# Substitutions in a nanobody directed at a DUF5666 domain-containing protein

Target, a DUF5666 domain-containing protein from Limisphaerales: MAATAIMLGATMVQGAAAPSQNTVPPPAAKTSKRNPPFVGVVQKVDITKGTLTLNGKDGGRVFYVTSESRITKNGQPAKLTDAKVGEEAAGTFKDEDGKRYAVTLRLGPKPEPNPATK

Starting nanobody (VHH): QVQLQESGGGLVQAGSSLRLACAATGSTSNILLRGWYRQAPGKQRGMVAIIDSDDDIVYADSVKGRFTISRDNAKNTVYLQMNSLKPEDTATYYCHAIVLRPLEDENIFLDYWGQGTQVTVSS

Predicted complex (target, then binder):
Amino acid sequence: MAATAIMLGATMVQGAAAPSQNTVPPPAAKTSKRNPPFVGVVQKVDITKGTLTLNGKDGGRVFYVTSESRITKNGQPAKLTDAKVGEEAAGTFKDEDGKRYAVTLRLGPKPEPNPATK
Amino acid sequence: QVQLQESGGGLVQAGSSLRLACAATGSTSNILLRGWYRQAPGKQRGMVAIIDSDDDIVYADSVKGRFTISRDNAKNTVYLQMNSLKPEDTATYYCHAIVLRPLEDENIFLDYWGQGTQVTVSS
Repeated sequence: MAATAIMLGATMVQGAAAPSQNTVPPPAAKTSKRNPPFVGVVQKVDITKGTLTLNGKDGGRVFYVTSESRITKNGQPAKLTDAKVGEEAAGTFKDEDGKRYAVTLRLGPKPEPNPATK
Repeated sequence: QVQLQESGGGLVQAGSSLRLACAATGSTSNILLRGWYRQAPGKQRGMVAIIDSDDDIVYADSVKGRFTISRDNAKNTVYLQMNSLKPEDTATYYCHAIVLRPLEDENIFLDYWGQGTQVTVSS
């Protein structure tokens, strides 16, 4: 069945499975529920455009930071204005129309327990 | 769980070189970023050098051209080559790793730190 062989094991073949070759092809690449991660060092902050630029090739990696972005610093809610050039940043993003939108944004590393204040 | 162990610190004269190493053990498959931080007495811990899983590297301005971070994936070890050391480089040096923890609906980040190794640079 040449035509069927193209699709045999529609759910099971790439070439299909042992002992029969027709078992599961690798599932088509499924989108993860999890937003992809980013990590880097803050290179630029643009409050007017609402962007954060991290280190990288070609002038860095740009992330759009919106009112929906969950921003933290030292484990506390924060704003884009709390970002500092030269500090580490980590987060998750979604890509929409070729733009990366920060879903979560952590400013600075999580330190070991801080020295006691006072 | 990830454990980080620094080595290679010591007391040296200004102008000398040292090489720090940070070995990672445990569940190391999801390390996204490795780095070196340092803390001098009376100062906050500050970034020295960071290397990500794509070998993109960032240095603090104060060490550019003198320090080099590198990675040996076979040994799960990150190095800091410190050349032309100055008294101002005197600090406790900590290695750092960010590990990705995938949960069902969210990627989260875990931070791991070494115990620190002392570098002292005398005039």

The site lay across target strands bearing a nonpolar patch (Pro37, Val39, Val41, Ala90 and Gly91) and the charged Glu88 and Arg106. Target loops around Arg34, Asn55 and Pro109 bordered it. The starting binder engaged this surface through all three CDRs and its framework residues Tyr37 and Trp113.

All structures and binding effects described here were computational predictions, not measurements. Residues are numbered sequentially along each chain, without an antibody numbering scheme. Every substitution was in the binder, and each mutant was compared with the baseline, the best design up to that point.

## Aspartate 52 to threonine and glutamate 104 to proline

Changing aspartate 52 to threonine in CDR2 and glutamate 104 to proline in CDR3 gave a predicted gain in affinity. Before and after, position 52 had no consistent target contact and position 104 only grazed target Arg34. Binder Leu32, Asp56 and Ile98 lost contacts with target Pro37, Asn55 and Val39, respectively. The contacts did not explain the gain, and neither substitution could be credited alone. Both entered the baseline.

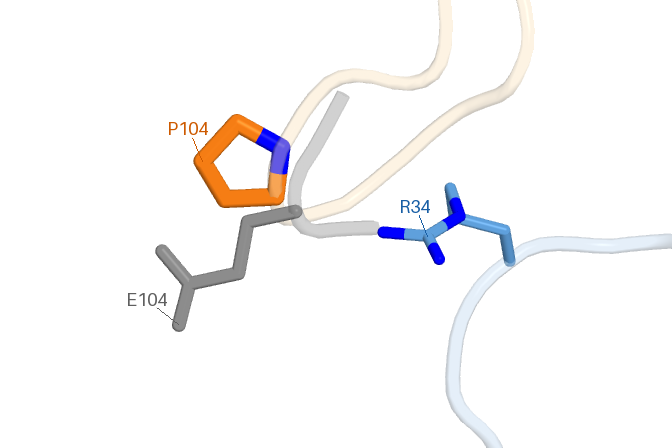
Glutamate 104 to proline near target Arg34, with the old binder laid onto the new pose, the old side chain gray, the new one orange and the target blue. Here and below, any dashes link polar atoms that lie close in one sampled model; the text follows the consensus of the predictions, so the two can differ.

## Tyrosine 112 to threonine

Against the baseline, tyrosine 112 to threonine lost heavily on predicted binding. Neither side chain at this CDR3 position touched the target consistently, yet the binder shifted. The ring may have supported the binder's own loop conformation.

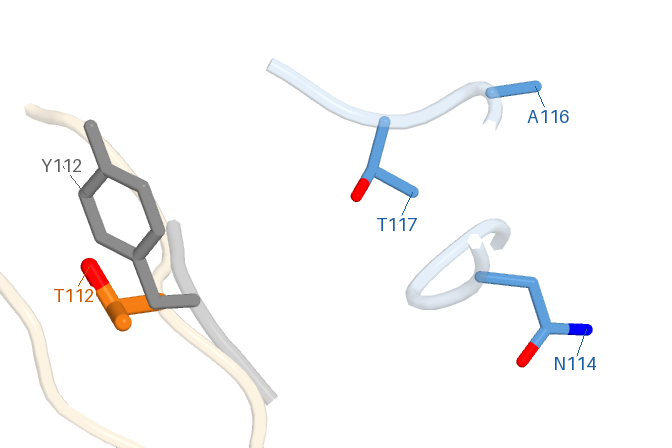
Tyrosine 112 to threonine, with target Asn114, Ala116 and Thr117.

## Leucine 32 to phenylalanine

The computed effect of leucine 32 to phenylalanine on affinity was strongly detrimental. The CDR1 leucine had rested against target Val39, and phenylalanine reached Pro37 as well. Binder Ile98 also gained packing with target Glu88, and binder Asp111 a hydrogen bond to the backbone of target Lys110. These added contacts left the loss unexplained.

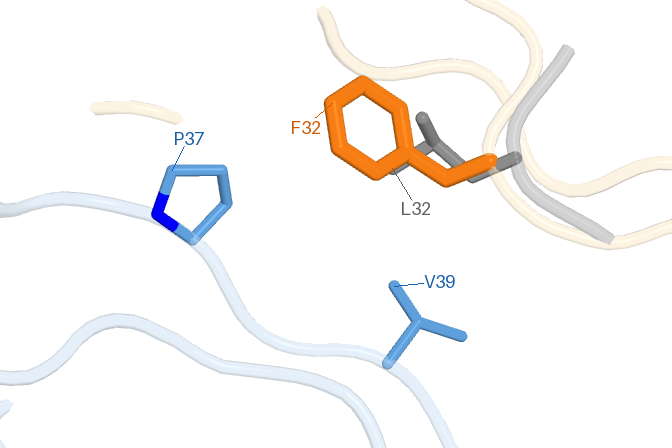
Leucine 32 to phenylalanine, with target Pro37 and Val39.

## Glutamate 106 to phenylalanine

Once glutamate 106 was changed to phenylalanine, modelled binding persisted at about the same strength. The CDR3 glutamate had brushed target Thr4 and Arg34, and the ring brushed only Arg34, suggesting that the charge contributed little. The binder moved, and its Phe109 lost contact with target Val39. The substitution was not kept.

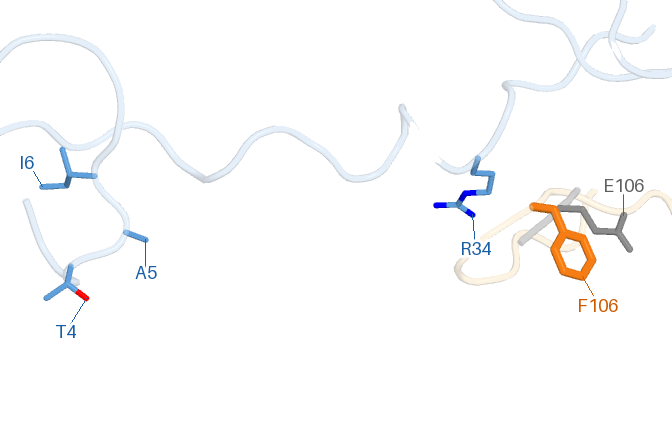
Glutamate 106 to phenylalanine, with target Thr4, Ala5, Ile6 and Arg34.

## Isoleucine 98 to tyrosine and aspartate 111 to glutamine

When the binder took on isoleucine 98 to tyrosine and aspartate 111 to glutamine, both in CDR3, the result was a large predicted loss of binding. Ile98 had lightly touched target Glu88 and Arg106, while Asp111 had formed a salt bridge with that arginine. The mutant could not be placed reliably on the target. Added bulk, lost charge or both may have been responsible.

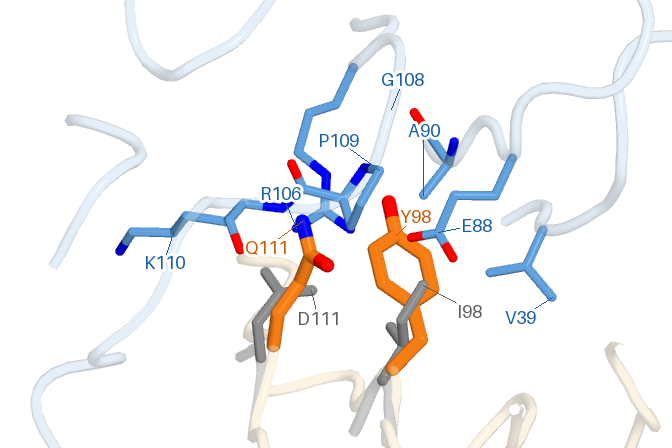
Isoleucine 98 to tyrosine and aspartate 111 to glutamine, laid onto the earlier pose near target Glu88, Arg106 and Lys110.

## Isoleucine 98 to phenylalanine

Isoleucine 98 to phenylalanine gave a large predicted drop in affinity, and again no dependable binding arrangement emerged. The space beside target Glu88 and Arg106 probably accommodated a branched aliphatic side chain better than an aromatic ring, which would also fit the tyrosine mutant.

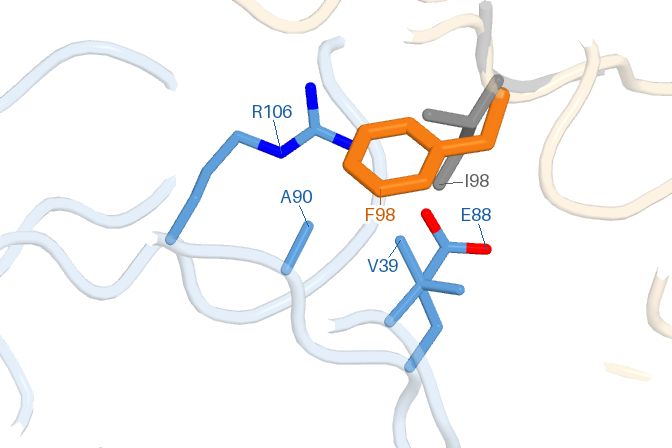
Isoleucine 98 to phenylalanine, laid onto the earlier pose near target Val39, Glu88, Ala90 and Arg106.

## Arginine 101 to isoleucine

Arginine 101 to isoleucine fell behind the baseline on predicted binding. Neither residue at this CDR3 position held a steady target contact, but binder Pro102 lost its packing against target Arg34, as did binder Phe109 against target Val39. The effect was probably indirect, through the shape of the loop.

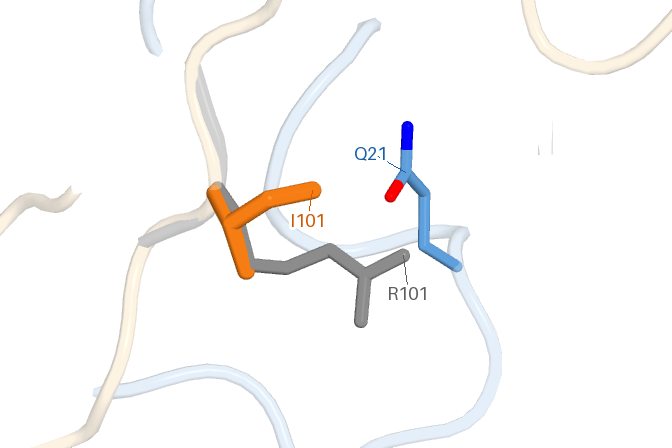
Arginine 101 to isoleucine near target Gln21, with the old binder laid onto the new pose.

## Proline 102 to arginine

The expected effect of proline 102 to arginine on affinity was severely detrimental. The CDR3 proline had lain against target Arg34. Its replacement brought a positive charge close to that same arginine, and the binder shifted. Repulsion and the loss of proline's backbone rigidity were both plausible causes.

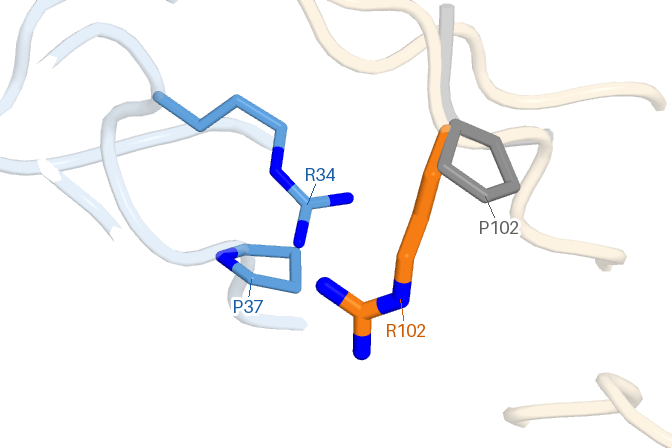
Proline 102 to arginine near target Arg34 and Pro37, with the old binder laid onto the new pose.

## Isoleucine 50 to tryptophan and phenylalanine 109 to leucine

With isoleucine 50 to tryptophan and phenylalanine 109 to leucine introduced, the modelled interaction weakened greatly. In CDR2, tryptophan kept the contact with target Val41 and added Gly40. In CDR3, leucine retained target Ala90 and Gly91 but gave up Pro37 and Val39. Binder Leu32, Arg45 and Ile98 gained contacts elsewhere. This mutant alone could not show which substitution carried the cost.

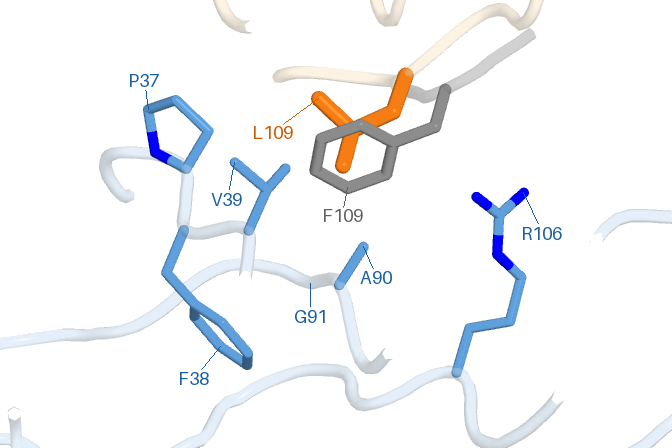
Phenylalanine 109 to leucine, with target Pro37, Val39, Ala90 and Gly91.

## Histidine 96 to tyrosine

Changing histidine 96 to tyrosine resulted in much poorer predicted binding. At the base of CDR3, both residues hydrogen-bonded to target Glu88, and tyrosine also pressed against it and target Pro109. The binder moved, and its Phe109 left target Val39. The longer side chain may have displaced the binder from its earlier fit.

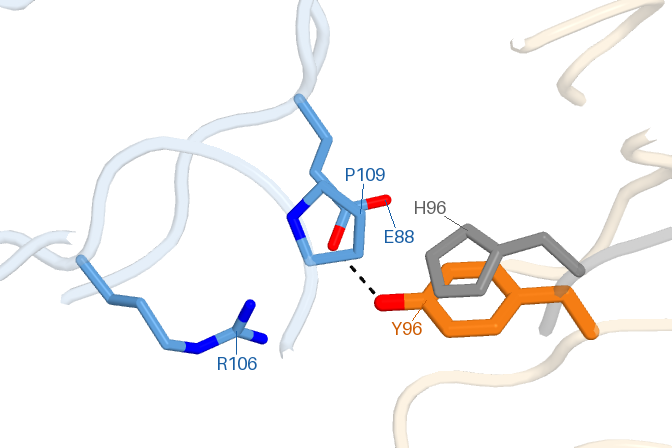
Histidine 96 to tyrosine, with target Glu88, Arg106 and Pro109.

## Leucine 33 to phenylalanine and phenylalanine 109 to isoleucine

Leucine 33 to phenylalanine with phenylalanine 109 to isoleucine gave a steep predicted loss in affinity. Both original residues, in CDR1 and CDR3, had covered target Val39. No trustworthy complex was obtained for the mutant, and the two effects could not be separated.

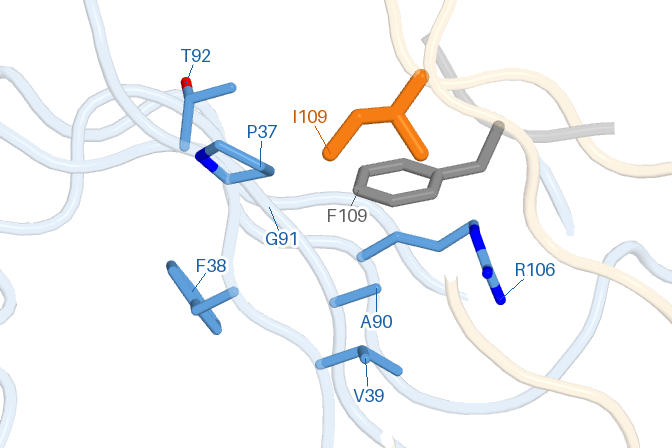
Phenylalanine 109 to isoleucine, with target Pro37, Val39, Ala90 and Gly91.

## Aspartate 111 to serine

Against the baseline, aspartate 111 to serine lost by a wide margin on computed binding. Serine still lay against target Lys110, but the salt bridge to target Arg106 disappeared and the binder shifted. That bridge apparently outweighed any repulsion between the aspartate and nearby target Glu88.

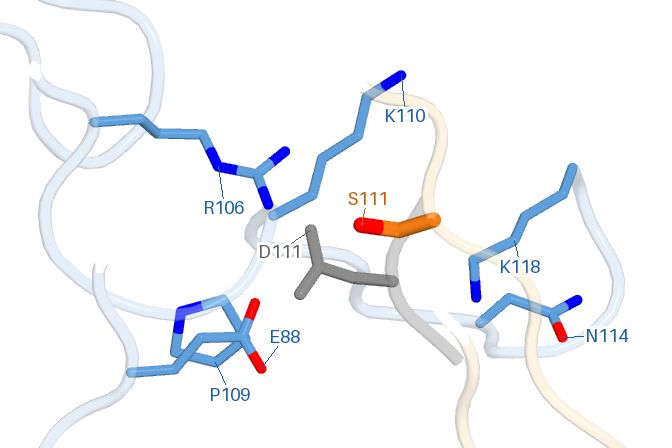
Aspartate 111 to serine, with target Glu88, Arg106 and Lys110.

## Leucine 33 to arginine

The predicted effect of leucine 33 to arginine on affinity was highly detrimental. Leucine had sat against target Val39, whereas the mutant's position on the target was uncertain. A long, charged side chain probably suited this nonpolar contact poorly.

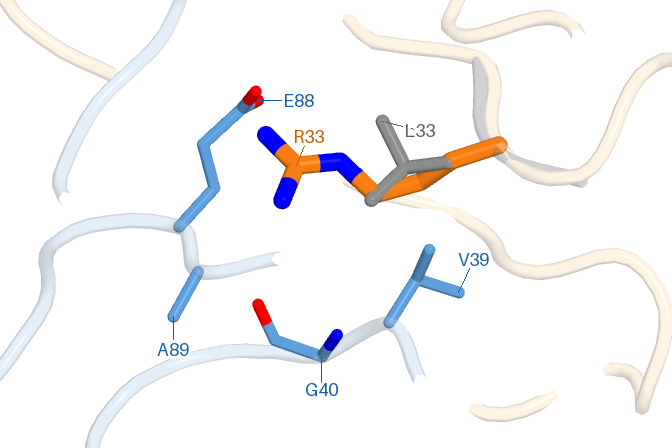
Leucine 33 to arginine, laid onto the earlier pose near target Val39 and Glu88.

## Aspartate 111 to asparagine and tyrosine 112 to tryptophan

Once aspartate 111 to asparagine and tyrosine 112 to tryptophan were introduced, the modelled interaction weakened sharply, and no reliable placement was found. Asparagine lacked the charge that had paired with target Arg106, consistent with the serine result. Tryptophan may also have contributed, since position 112 had been sensitive despite lacking a steady contact.

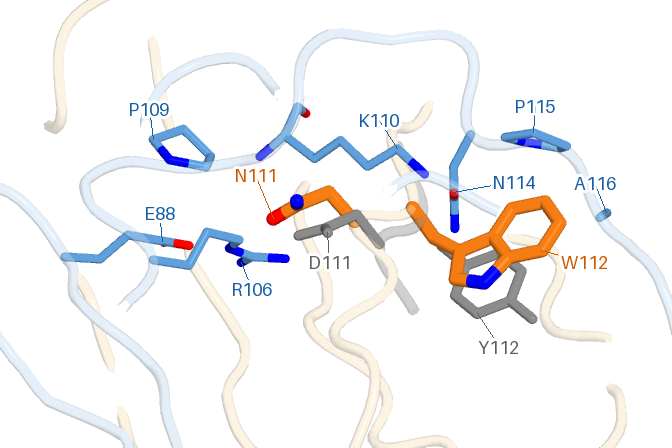
Aspartate 111 to asparagine and tyrosine 112 to tryptophan, laid onto the earlier pose near target Glu88, Arg106, Lys110 and Asn114.

## Phenylalanine 109 to leucine

When the binder took on phenylalanine 109 to leucine alone, predicted binding improved. Leucine again kept target Ala90 and Gly91 while releasing Pro37 and Val39. Binder Leu32 regained target Pro37, and binder Leu33 and Ile50 reached target Glu88. The smaller side chain may have let CDR1 and CDR2 settle closer. This result implicated tryptophan 50 in the earlier double mutant's loss. Leu109 joined the baseline.

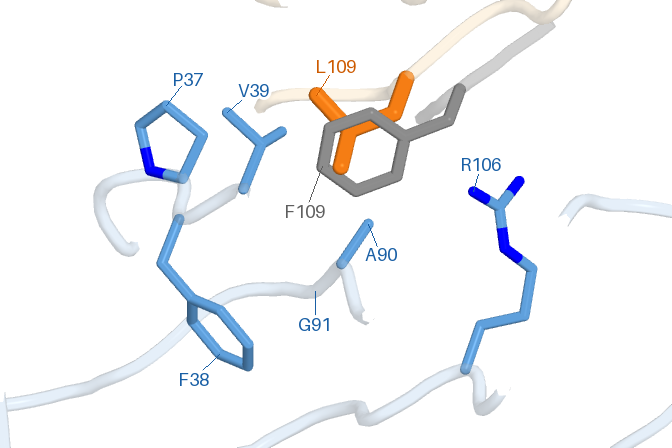
Phenylalanine 109 to leucine, with target Pro37, Val39, Ala90 and Gly91.

## Glutamate 106 to tryptophan

Glutamate 106 to tryptophan gave a large predicted loss in affinity. Glutamate had only skimmed target Arg34, whereas tryptophan lay against target Pro25 and Ser32. The binder shifted, and its Leu32 and Trp113 lost target Pro37 and Glu112, respectively. Because phenylalanine had been tolerated on the previous baseline, the larger ring was a likelier cause than the missing charge.

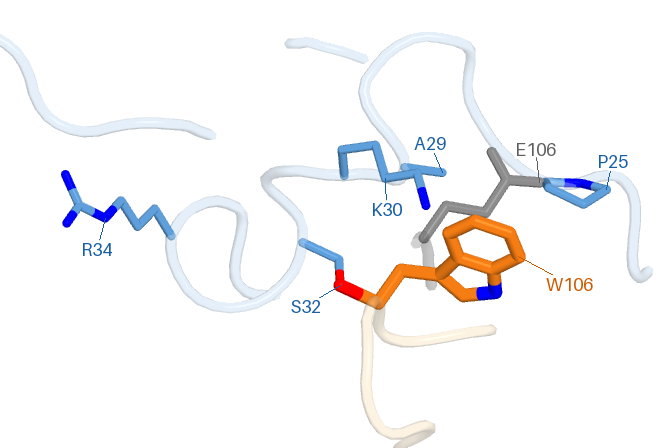
Glutamate 106 to tryptophan, with target Pro25, Ser32 and Arg34.

## Leucine 33 to methionine and leucine 100 to isoleucine

Leucine 33 to methionine with leucine 100 to isoleucine fell far below the baseline on predicted binding. Methionine kept target Val39 but lost Glu88, while the CDR3 isoleucine preserved the contact with target Pro37. The binder changed position. Side-chain shape may have mattered beyond hydrophobicity, though neither substitution was tested alone.

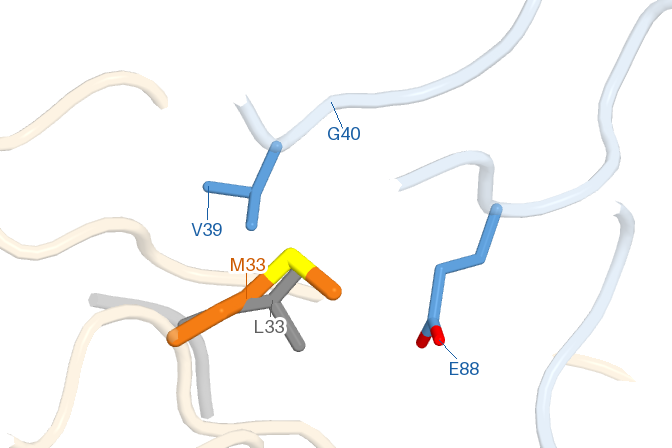
Leucine 33 to methionine, with target Val39, Gly40 and Glu88.

## Aspartate 56 to threonine

The computed effect of aspartate 56 to threonine on affinity was beneficial. The CDR2 aspartate had made only glancing contact with target Asn55, Gly56 and Lys57, whereas threonine packed against Asn55 and Gly56. A neutral, methyl-bearing side chain was probably easier to bury against this loop than a carboxylate. The substitution was kept.

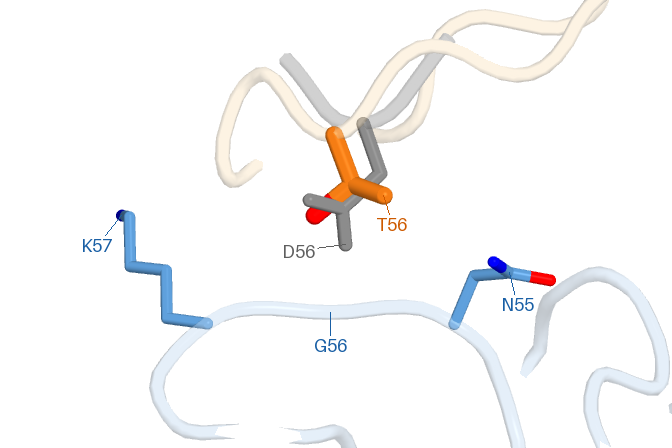
Aspartate 56 to threonine, with target Asn55, Gly56 and Lys57.

## The final design and what the target favored

The best design combined aspartate 52 to threonine, aspartate 56 to threonine, glutamate 104 to proline and phenylalanine 109 to leucine. Its predicted binding was far better than that of the starting nanobody, and its interface was modelled with confidence.

Final sequence: QVQLQESGGGLVQAGSSLRLACAATGSTSNILLRGWYRQAPGKQRGMVAIITSDDTIVYADSVKGRFTISRDNAKNTVYLQMNSLKPEDTATYYCHAIVLRPLPDENILLDYWGQGTQVTVSS

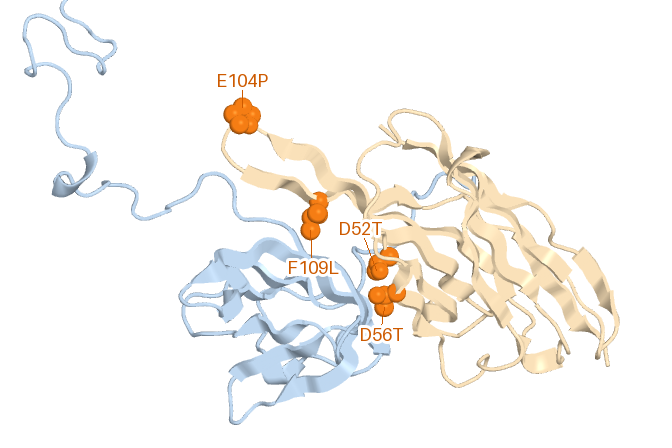
The whole final complex, with the target pale blue, the binder pale orange and the side chains that differ from the start as orange spheres.

The predictions favored aliphatic side chains over the target's strands. Binder Leu32, Leu33, Ile98 and Leu100 together covered target Pro37 and Val39, binder Ile50 and Val58 met target Val41, and binder Leu109 lay on target Ala90 and Gly91. Polar contacts flanked this patch: binder Tyr37 and His96 hydrogen-bonded to target Glu88, and the negative charge of binder Asp111 paired with target Arg106. At the edges, the favored binder residues were proline at 102, against target Arg34, and a small, neutral threonine at 56, against target Asn55 and Gly56. Framework Trp113 and Arg45 held the target loop from Pro109 to Pro113.

The predictions disfavored aromatic replacements at binder positions 32, 96 and 98, tryptophan at 106 and probably at 50, arginine at 33 or 102, and removal of the charge at 111. They also favored retaining binder Arg101 and Tyr112, although neither touched the target steadily. At this site, a close fit by moderately sized side chains was favored over extra contacts made by bulkier ones.